# Side chains and strand edges in a minibinder for Hfq

The target is the bacterial RNA-binding protein Hfq.

Target sequence: MSKVNIQDVFLNAVRKDKIPITIYTMNGVKIMGNVISFDTFTVMLNTNVGQQLIFKHAVSTIIPSKNVSLMIEDDPKVKPASDNGQESK

Starting minibinder, 94 residues: SPYNYKPISEEELDKRYMKAGKRAGKLGIKQMPIIVKQGDDWFVFMNVRYKKDGKIVSELRKYKFEGENAKNNAMQFALYALERRVEKKEKENQ

Predicted complex (target, then binder):
Amino acid sequence: MSKVNIQDVFLNAVRKDKIPITIYTMNGVKIMGNVISFDTFTVMLNTNVGQQLIFKHAVSTIIPSKNVSLMIEDDPKVKPASDNGQESK
Amino acid sequence: SPYNYKPISEEELDKRYMKAGKRAGKLGIKQMPIIVKQGDDWFVFMNVRYKKDGKIVSELRKYKFEGENAKNNAMQFALYALERRVEKKEKENQ
Repeated sequence: MSKVNIQDVFLNAVRKDKIPITIYTMNGVKIMGNVISFDTFTVMLNTNVGQQLIFKHAVSTIIPSKNVSLMIEDDPKVKPASDNGQESK
Repeated sequence: SPYNYKPISEEELDKRYMKAGKRAGKLGIKQMPIIVKQGDDWFVFMNVRYKKDGKIVSELRKYKFEGENAKNNAMQFALYALERRVEKKEKENQ
């Protein structure tokens, strides 16, 4: 693993900019809300039914509702996939 | 973007993501793709693990999706990646 933790970079960005996110969980649930805070193991979300604490290991996929500015030092270690038509810059 | 899938409704994507997530949870799969919108483009970030010189290496990979169906294509790409990992793990457990 490189020293960049993309999960934490993303969570901090959406928390700071108050960007709503969608989380799909490892128990088959969809949760929508804003990140209030997070630590090494957990994420606290503000949702339409109240605050919810979610363990990071229970998160399957995260999608933001708006543009997210990521401050990643993306020097050449983020490598494109092999040439099977799975590439990006 | 090299990936142009046939569009799938948001409702169908939700159902498939929830199903794949539940299966992954039962199997203890701990990889989490992150889908990000930046400008008009969508990106999928995920860690890929492979062997290099006898060691397990994990690399952060970034996949870019452009155009009219960028979000849908990004979501389908990440979904397929998750589903393939689930299927592989289920086969190993048989």

All structures here are predicted, and every binding outcome is computed from them rather than measured.

## The N-terminal loop, the helices and the first strand

The first step changes the binder's Y to T at position 3 and G to M at position 21, and is predicted to be affinity-lowering. Beforehand, loop residue Y3 hydrogen-bonds to target Q86, while G21, in the first helix, grazes target T25 through G28 and S60. The variant cannot be placed reliably. Methionine may crowd the space that glycine leaves open, but the two effects cannot be separated. Neither edit is kept.

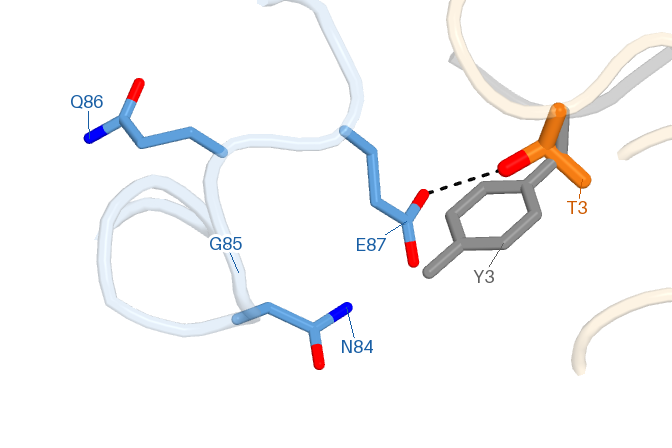
Y to T at position 3, with the old side chain gray, the new one orange, and target N84, G85, Q86 and E87 blue. These views use one predicted model apiece and draw its polar contacts as dashes; a bond that most other predictions lack is treated as absent in the text.

With Y to S at position 3 and I to V at position 35, the next variant is expected to perform worse against the target than the best design so far, still the starting one. Serine loses the hydrogen bond to target Q86. In the first strand, valine keeps the backbone bond to target I62 but gives up packing against T61 and I63. Binder W42 also leaves I63, and a new salt bridge from binder E59 to target K79 apparently fails to compensate.

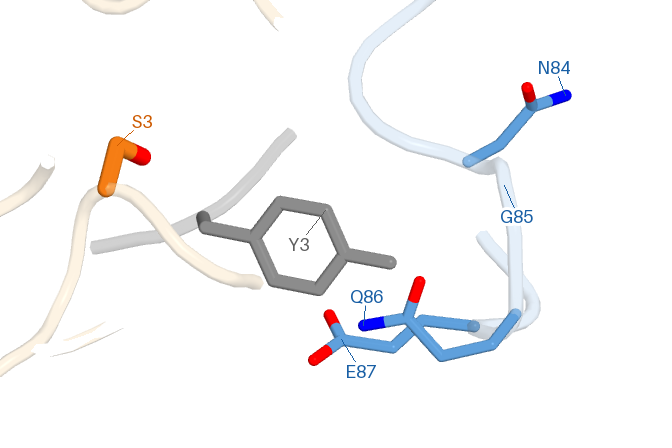
Y to S at position 3, beside target N84 through E87.

Changing D to E at position 14 and F to M at position 43 sharply lowers predicted affinity. D14, in the first helix, hydrogen-bonds to target Y24 and forms a salt bridge with K30, packing against both. F43, in the second strand, has no lasting target contact. No dependable arrangement emerges for the variant. Glutamate keeps the charge but may overshoot its partners, although the second edit could also matter.

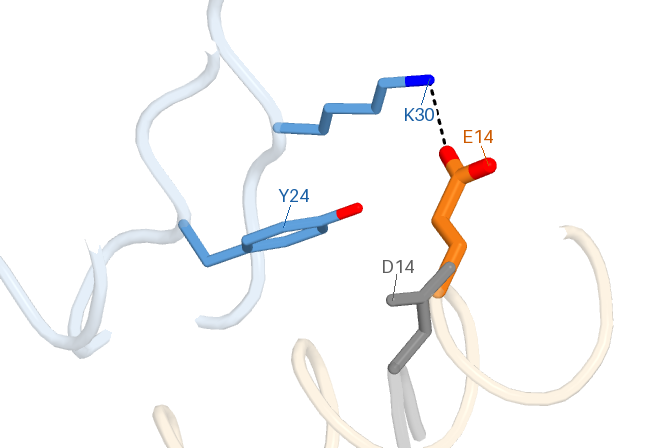
D to E at position 14, with target Y24 and K30.

In this model, L to W at position 82 appears to leave the binder better at binding the target. L82, in the second helix, only brushes target S60, and tryptophan finds no consistent partner. Binder M18 meanwhile loses target V29, and I35 loses its packing against T61 and its backbone bond to I62. These contacts do not explain the gain. W82 is carried forward.

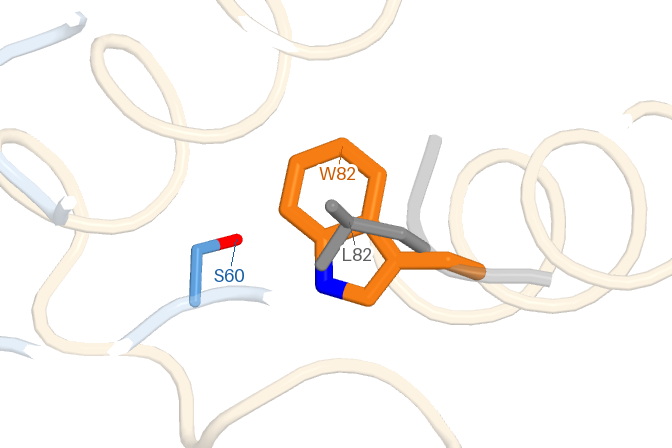
L to W at position 82, near target S60.

Relative to this new best design, the variant with I to Y at position 35 is predicted to bind worse. Isoleucine rests against target I63, whereas tyrosine reaches both T61 and I63. Wider contact need not mean better fit: a compact, β-branched side chain may suit this strand better than a large ring. I35 stays.

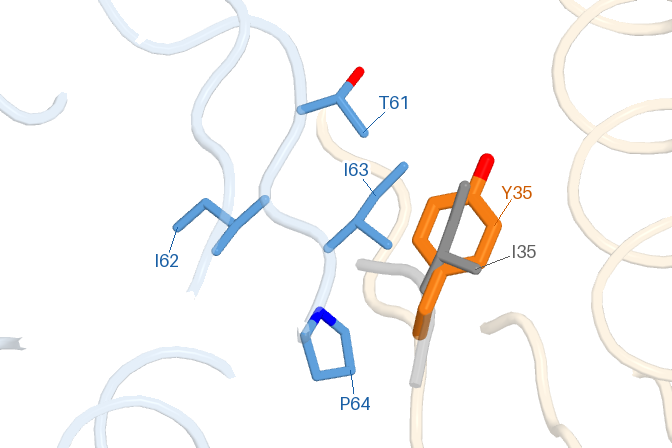
I to Y at position 35, alongside target T61 through P64.

## The second and third strands

The edit L to P at position 60 appears highly detrimental to modelled binding. From the third strand, L60 lies against target I6 and V78 and makes a backbone hydrogen bond with K79. Proline holds none of these, and the binder shifts, gaining contacts at M32 and I35. Lacking an amide hydrogen and restricting the backbone, proline plausibly disrupts the strand as well as the hydrophobic packing. It is discarded.

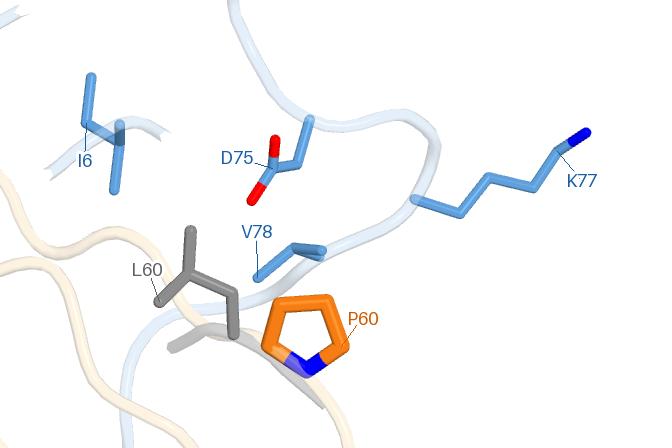
L to P at position 60, with target I6, D75, K77 and V78.

The variant with F to N at position 45 is computed to be affinity-lowering. F45, in the second strand, meets a hydrophobic group formed by target I6, L70 and I72. Asparagine makes no stable contact, probably because it is too short and polar to cover that surface. F45 remains.

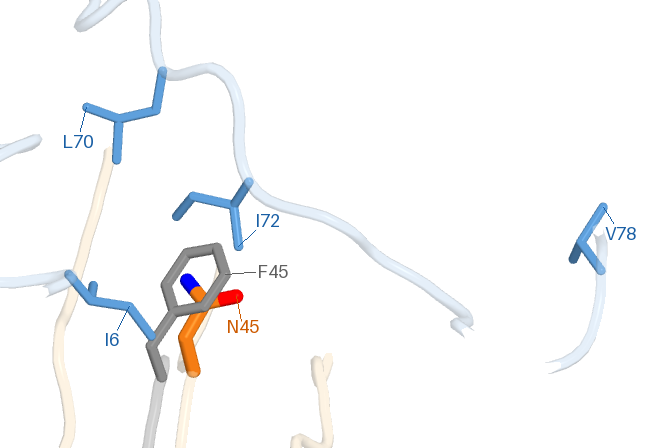
F to N at position 45, facing target I6, L70, I72 and V78.

## The first helix and the first strand

With D to Q at position 14, the binder is predicted to perform far worse than the best design so far. Aspartate supplies a hydrogen bond to target Y24 and a salt bridge to K30; with glutamine, the complex has no trustworthy geometry. Glutamine is both neutral and longer. Together with the earlier glutamate variant, this suggests that aspartate's short reach may matter along with its charge, and D14 is retained.

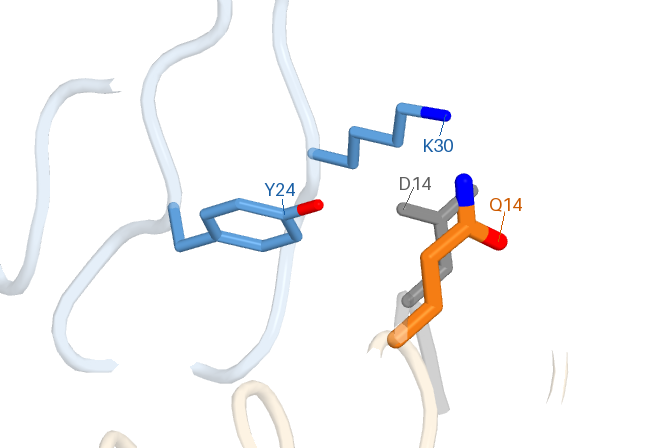
D to Q at position 14, with the variant laid onto the earlier design's pose beside target Y24 and K30.

The next step, M to L at position 18 with G to Y at position 21, greatly lowers computed affinity. In the first helix, leucine keeps methionine's contacts with target Y24, G28 and K30 and adds V29. Where glycine only skims the target, tyrosine presses against Y24, M26, S60 and T61 and hydrogen-bonds to T61. The added contacts do not account for the loss. Both variants that enlarge G21 fare poorly, so the helix may need a close approach here, though neither isolates that edit. The pair is dropped.

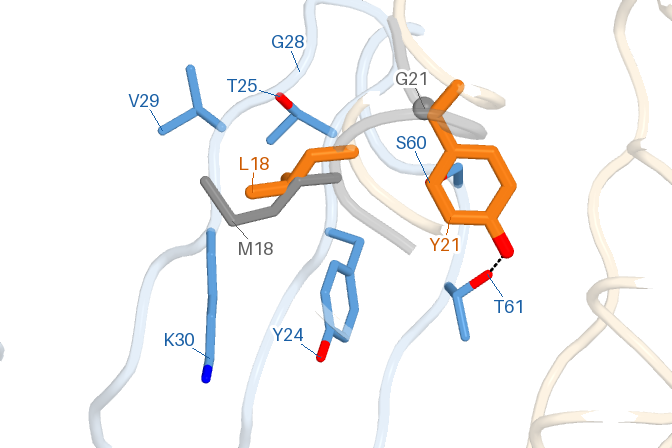
G to Y at position 21 and M to L at position 18, among target residues including Y24, G28, K30, S60 and T61.

In this model, Q to Y at position 38 leaves the binder much worse at binding the target. This first-strand glutamine lightly touches target N67, V68 and L70, and tyrosine only grazes N67 and V68. Elsewhere, binder M32 gains target V59 and I35 gains T61. Such modest changes leave the large loss unexplained. Q38 stays.

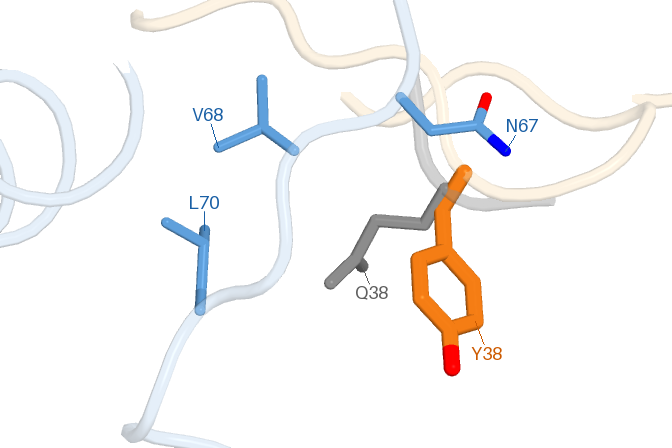
Q to Y at position 38, near target N67, V68 and L70.

## The third strand and the target's tail

Relative to the best design so far, K to L at position 62 with Y to L at position 63 is expected to bind far worse. K62 makes backbone hydrogen bonds with target K79 and A81, while Y63 leans on A81. The variant has no reliable placement and is set aside. Leucine can make the same backbone bonds, so the side chains may matter through how they position the third strand.

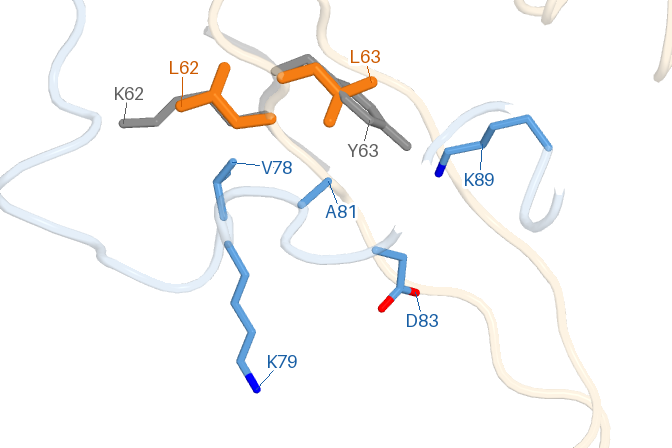
K to L at position 62 and Y to L at position 63, with target V78, K79, A81, D83 and K89.

Combining L to N at position 60 with R to K at position 61 appears strongly detrimental to predicted binding. Asparagine loses leucine's contacts with target I6, V78 and K79, and lysine loses arginine's faint touch on K79. The binder moves, and its K37 leaves target K66. As with proline, the loss of leucine's packing is a plausible cause. Neither edit is kept.

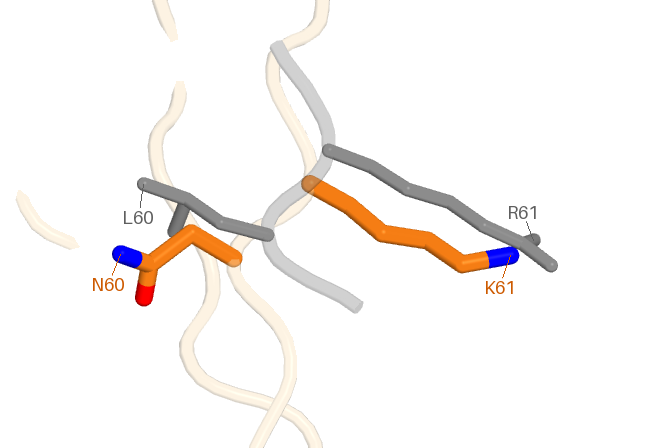
L to N at position 60 and R to K at position 61, with the old binder laid onto the new pose.

The step pairing I to M at position 34 with K to V at position 62 is modelled as affinity-lowering. In the first strand, I34 sits against target I6, Q7 and F10, and methionine loses Q7. V62 gains packing against target V78 and keeps the backbone bond to K79, but loses the one to A81. Either loss might outweigh the gains, which include a hydrogen bond from binder Q38 to the backbone of target L70. Both edits are dropped.

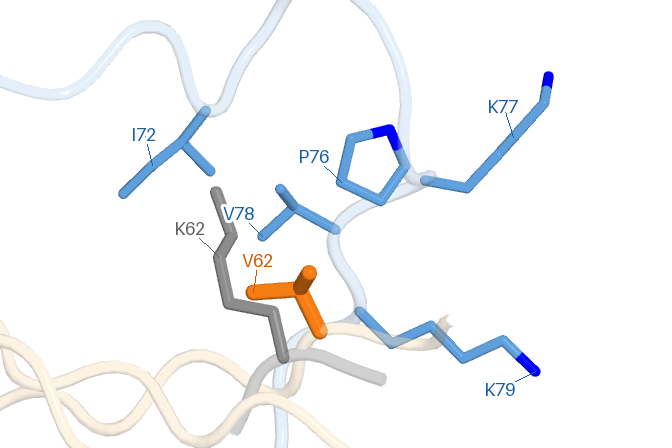
K to V at position 62, beside target I72 and P76 through K79.

With Q to T at position 31 and Y to W at position 63, the binder is predicted to perform worse than the best design so far. Loop residue Q31 hydrogen-bonds to target Q7, which threonine may be too short to reach. Tryptophan meets target A81 as tyrosine does, finding no new partner for its larger ring. Despite added contacts at binder M32 and I35, the pair is not retained.

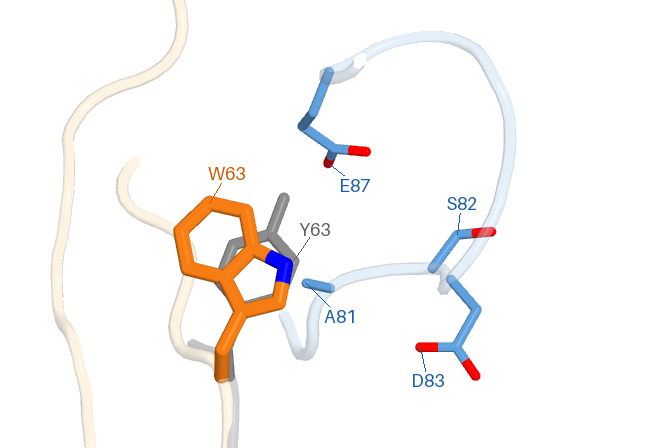
Y to W at position 63, with target A81, S82, D83 and E87.

Changing S to Q at position 58 and L to D at position 60 steeply lowers expected affinity. S58 barely reaches target K3, whereas L60 engages I6, V78 and K79. The variant cannot be positioned with confidence and is discarded. A charge would be costly against these nonpolar side chains, and the result fits the other replacements of L60, all of which remove leucine's hydrophobic reach.

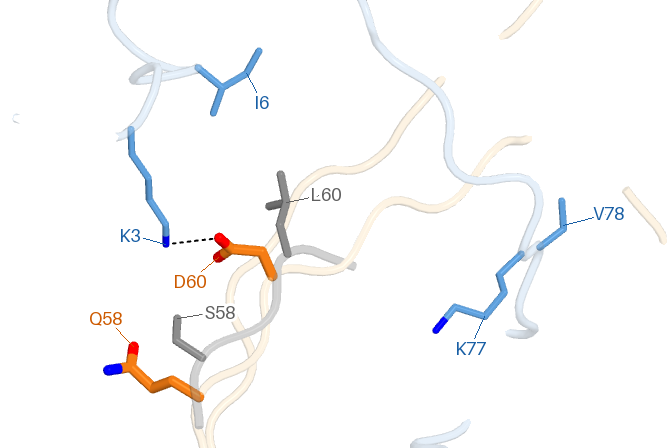
L to D at position 60 and S to Q at position 58, near target K3, I6, K77 and V78.

## The edge of the first strand and the loops

In this model, P to I at position 33 with R to E at position 49 leaves the binder far better at binding the target. P33 only brushes target T61, while I33 forms backbone hydrogen bonds with S60 and I62. Position 49, in the second strand, has no persistent target contact before or after. The binder shifts: M32 gains packing against target Q7, K56 and V59, while V36 releases L70 and K37 releases K66.

Replacing proline restores an amide hydrogen, which plausibly lets the first strand pair more fully with the target's strand. No variant separates this from the charge reversal at position 49, however. Both edits are carried forward with W82.

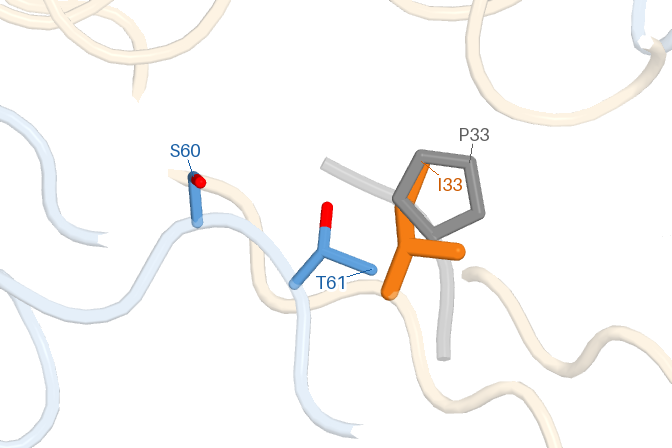
P to I at position 33, beside target S60 and T61.

Relative to that design, M to L at position 32 with I to Q at position 33 is predicted to bind far worse. Loop residue M32 touches target Q7, K56, V59 and I62, but leucine retains only Q7 and I62. Q33 preserves the backbone bonds to target S60 and I62, while binder I34 loses Q7. Strand pairing alone therefore seems insufficient; methionine's flexible reach, isoleucine's preference for strands, or both may matter. The edits are dropped.

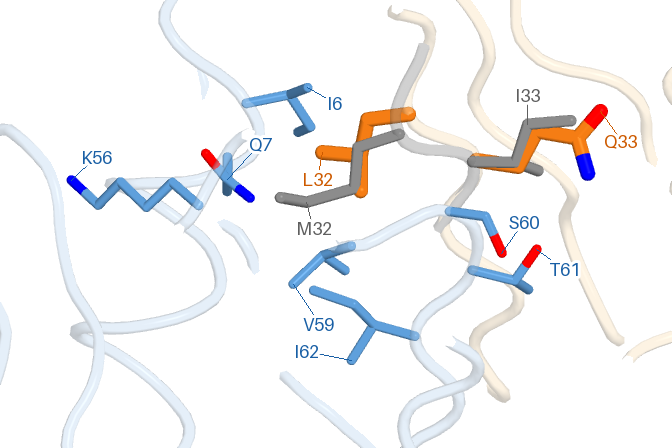
M to L at position 32 and I to Q at position 33, with target I6, Q7, K56 and V59 through I62.

On its own, I to V at position 35 appears inconsequential for predicted binding. Valine keeps the backbone bond to target I62 and the packing against I63, but loses T61. Binder N47 and the backbone of M32 gain hydrogen bonds to target Q7, while F65 leaves A81. The earlier loss with valine may thus reflect its companion edit or the different background. I35 stays.

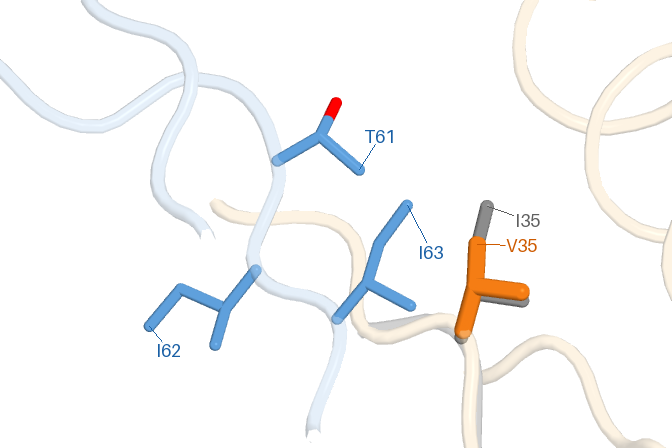
I to V at position 35, alongside target T61, I62 and I63.

The variant with Y to L at position 5 is computed to be affinity-preserving. In the N-terminal loop, Y5 only skims target N84, and leucine has no regular partner, so there seems little to lose. The best design so far is unchanged.

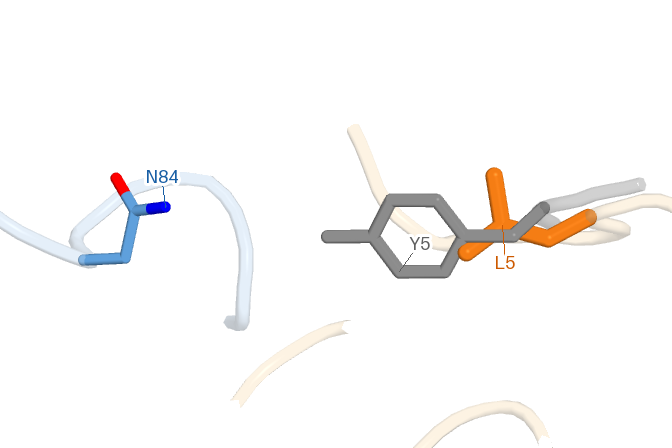
Y to L at position 5, near target N84.

## The interface as a whole

The best design overall carries P to I at position 33, R to E at position 49 and L to W at position 82. It is predicted to bind far better than the starting design, with a confidently modelled interface.

Final sequence: SPYNYKPISEEELDKRYMKAGKRAGKLGIKQMIIIVKQGDDWFVFMNVEYKKDGKIVSELRKYKFEGENAKNNAMQFALYAWERRVEKKEKENQ

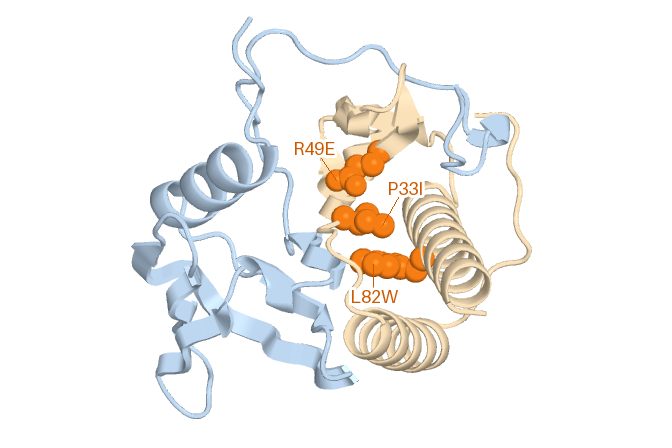
The whole final complex, with the target pale blue, the binder pale orange and the side chains that differ from the start as orange spheres.

The predictions favor a first strand whose backbone pairs with target S60 and I62, with isoleucine rather than proline at binder position 33, an edit tested only alongside E49. Hydrophobic side chains surround that pairing: flexible M32 reaches target K56 and V59, I34 covers I6 and F10, and isoleucine or, in the final background, valine at position 35 meets I63. Binder F45 and L60 add large nonpolar groups around target I6.

In the helices, the predictions favor short, acidic D14 against target Y24 and K30, and probably glycine at position 21. They also favor W82, which in the final complex lies against target M26 and S60 and hydrogen-bonds to T61, although those contacts are absent when it is introduced.

They disfavor proline or polar residues at position 60, asparagine at 45, longer side chains at 14, and tyrosine at 35 or 38. Binder K62 and Y63, which meet the target's tail, seem best left alone, though that evidence comes only from paired edits.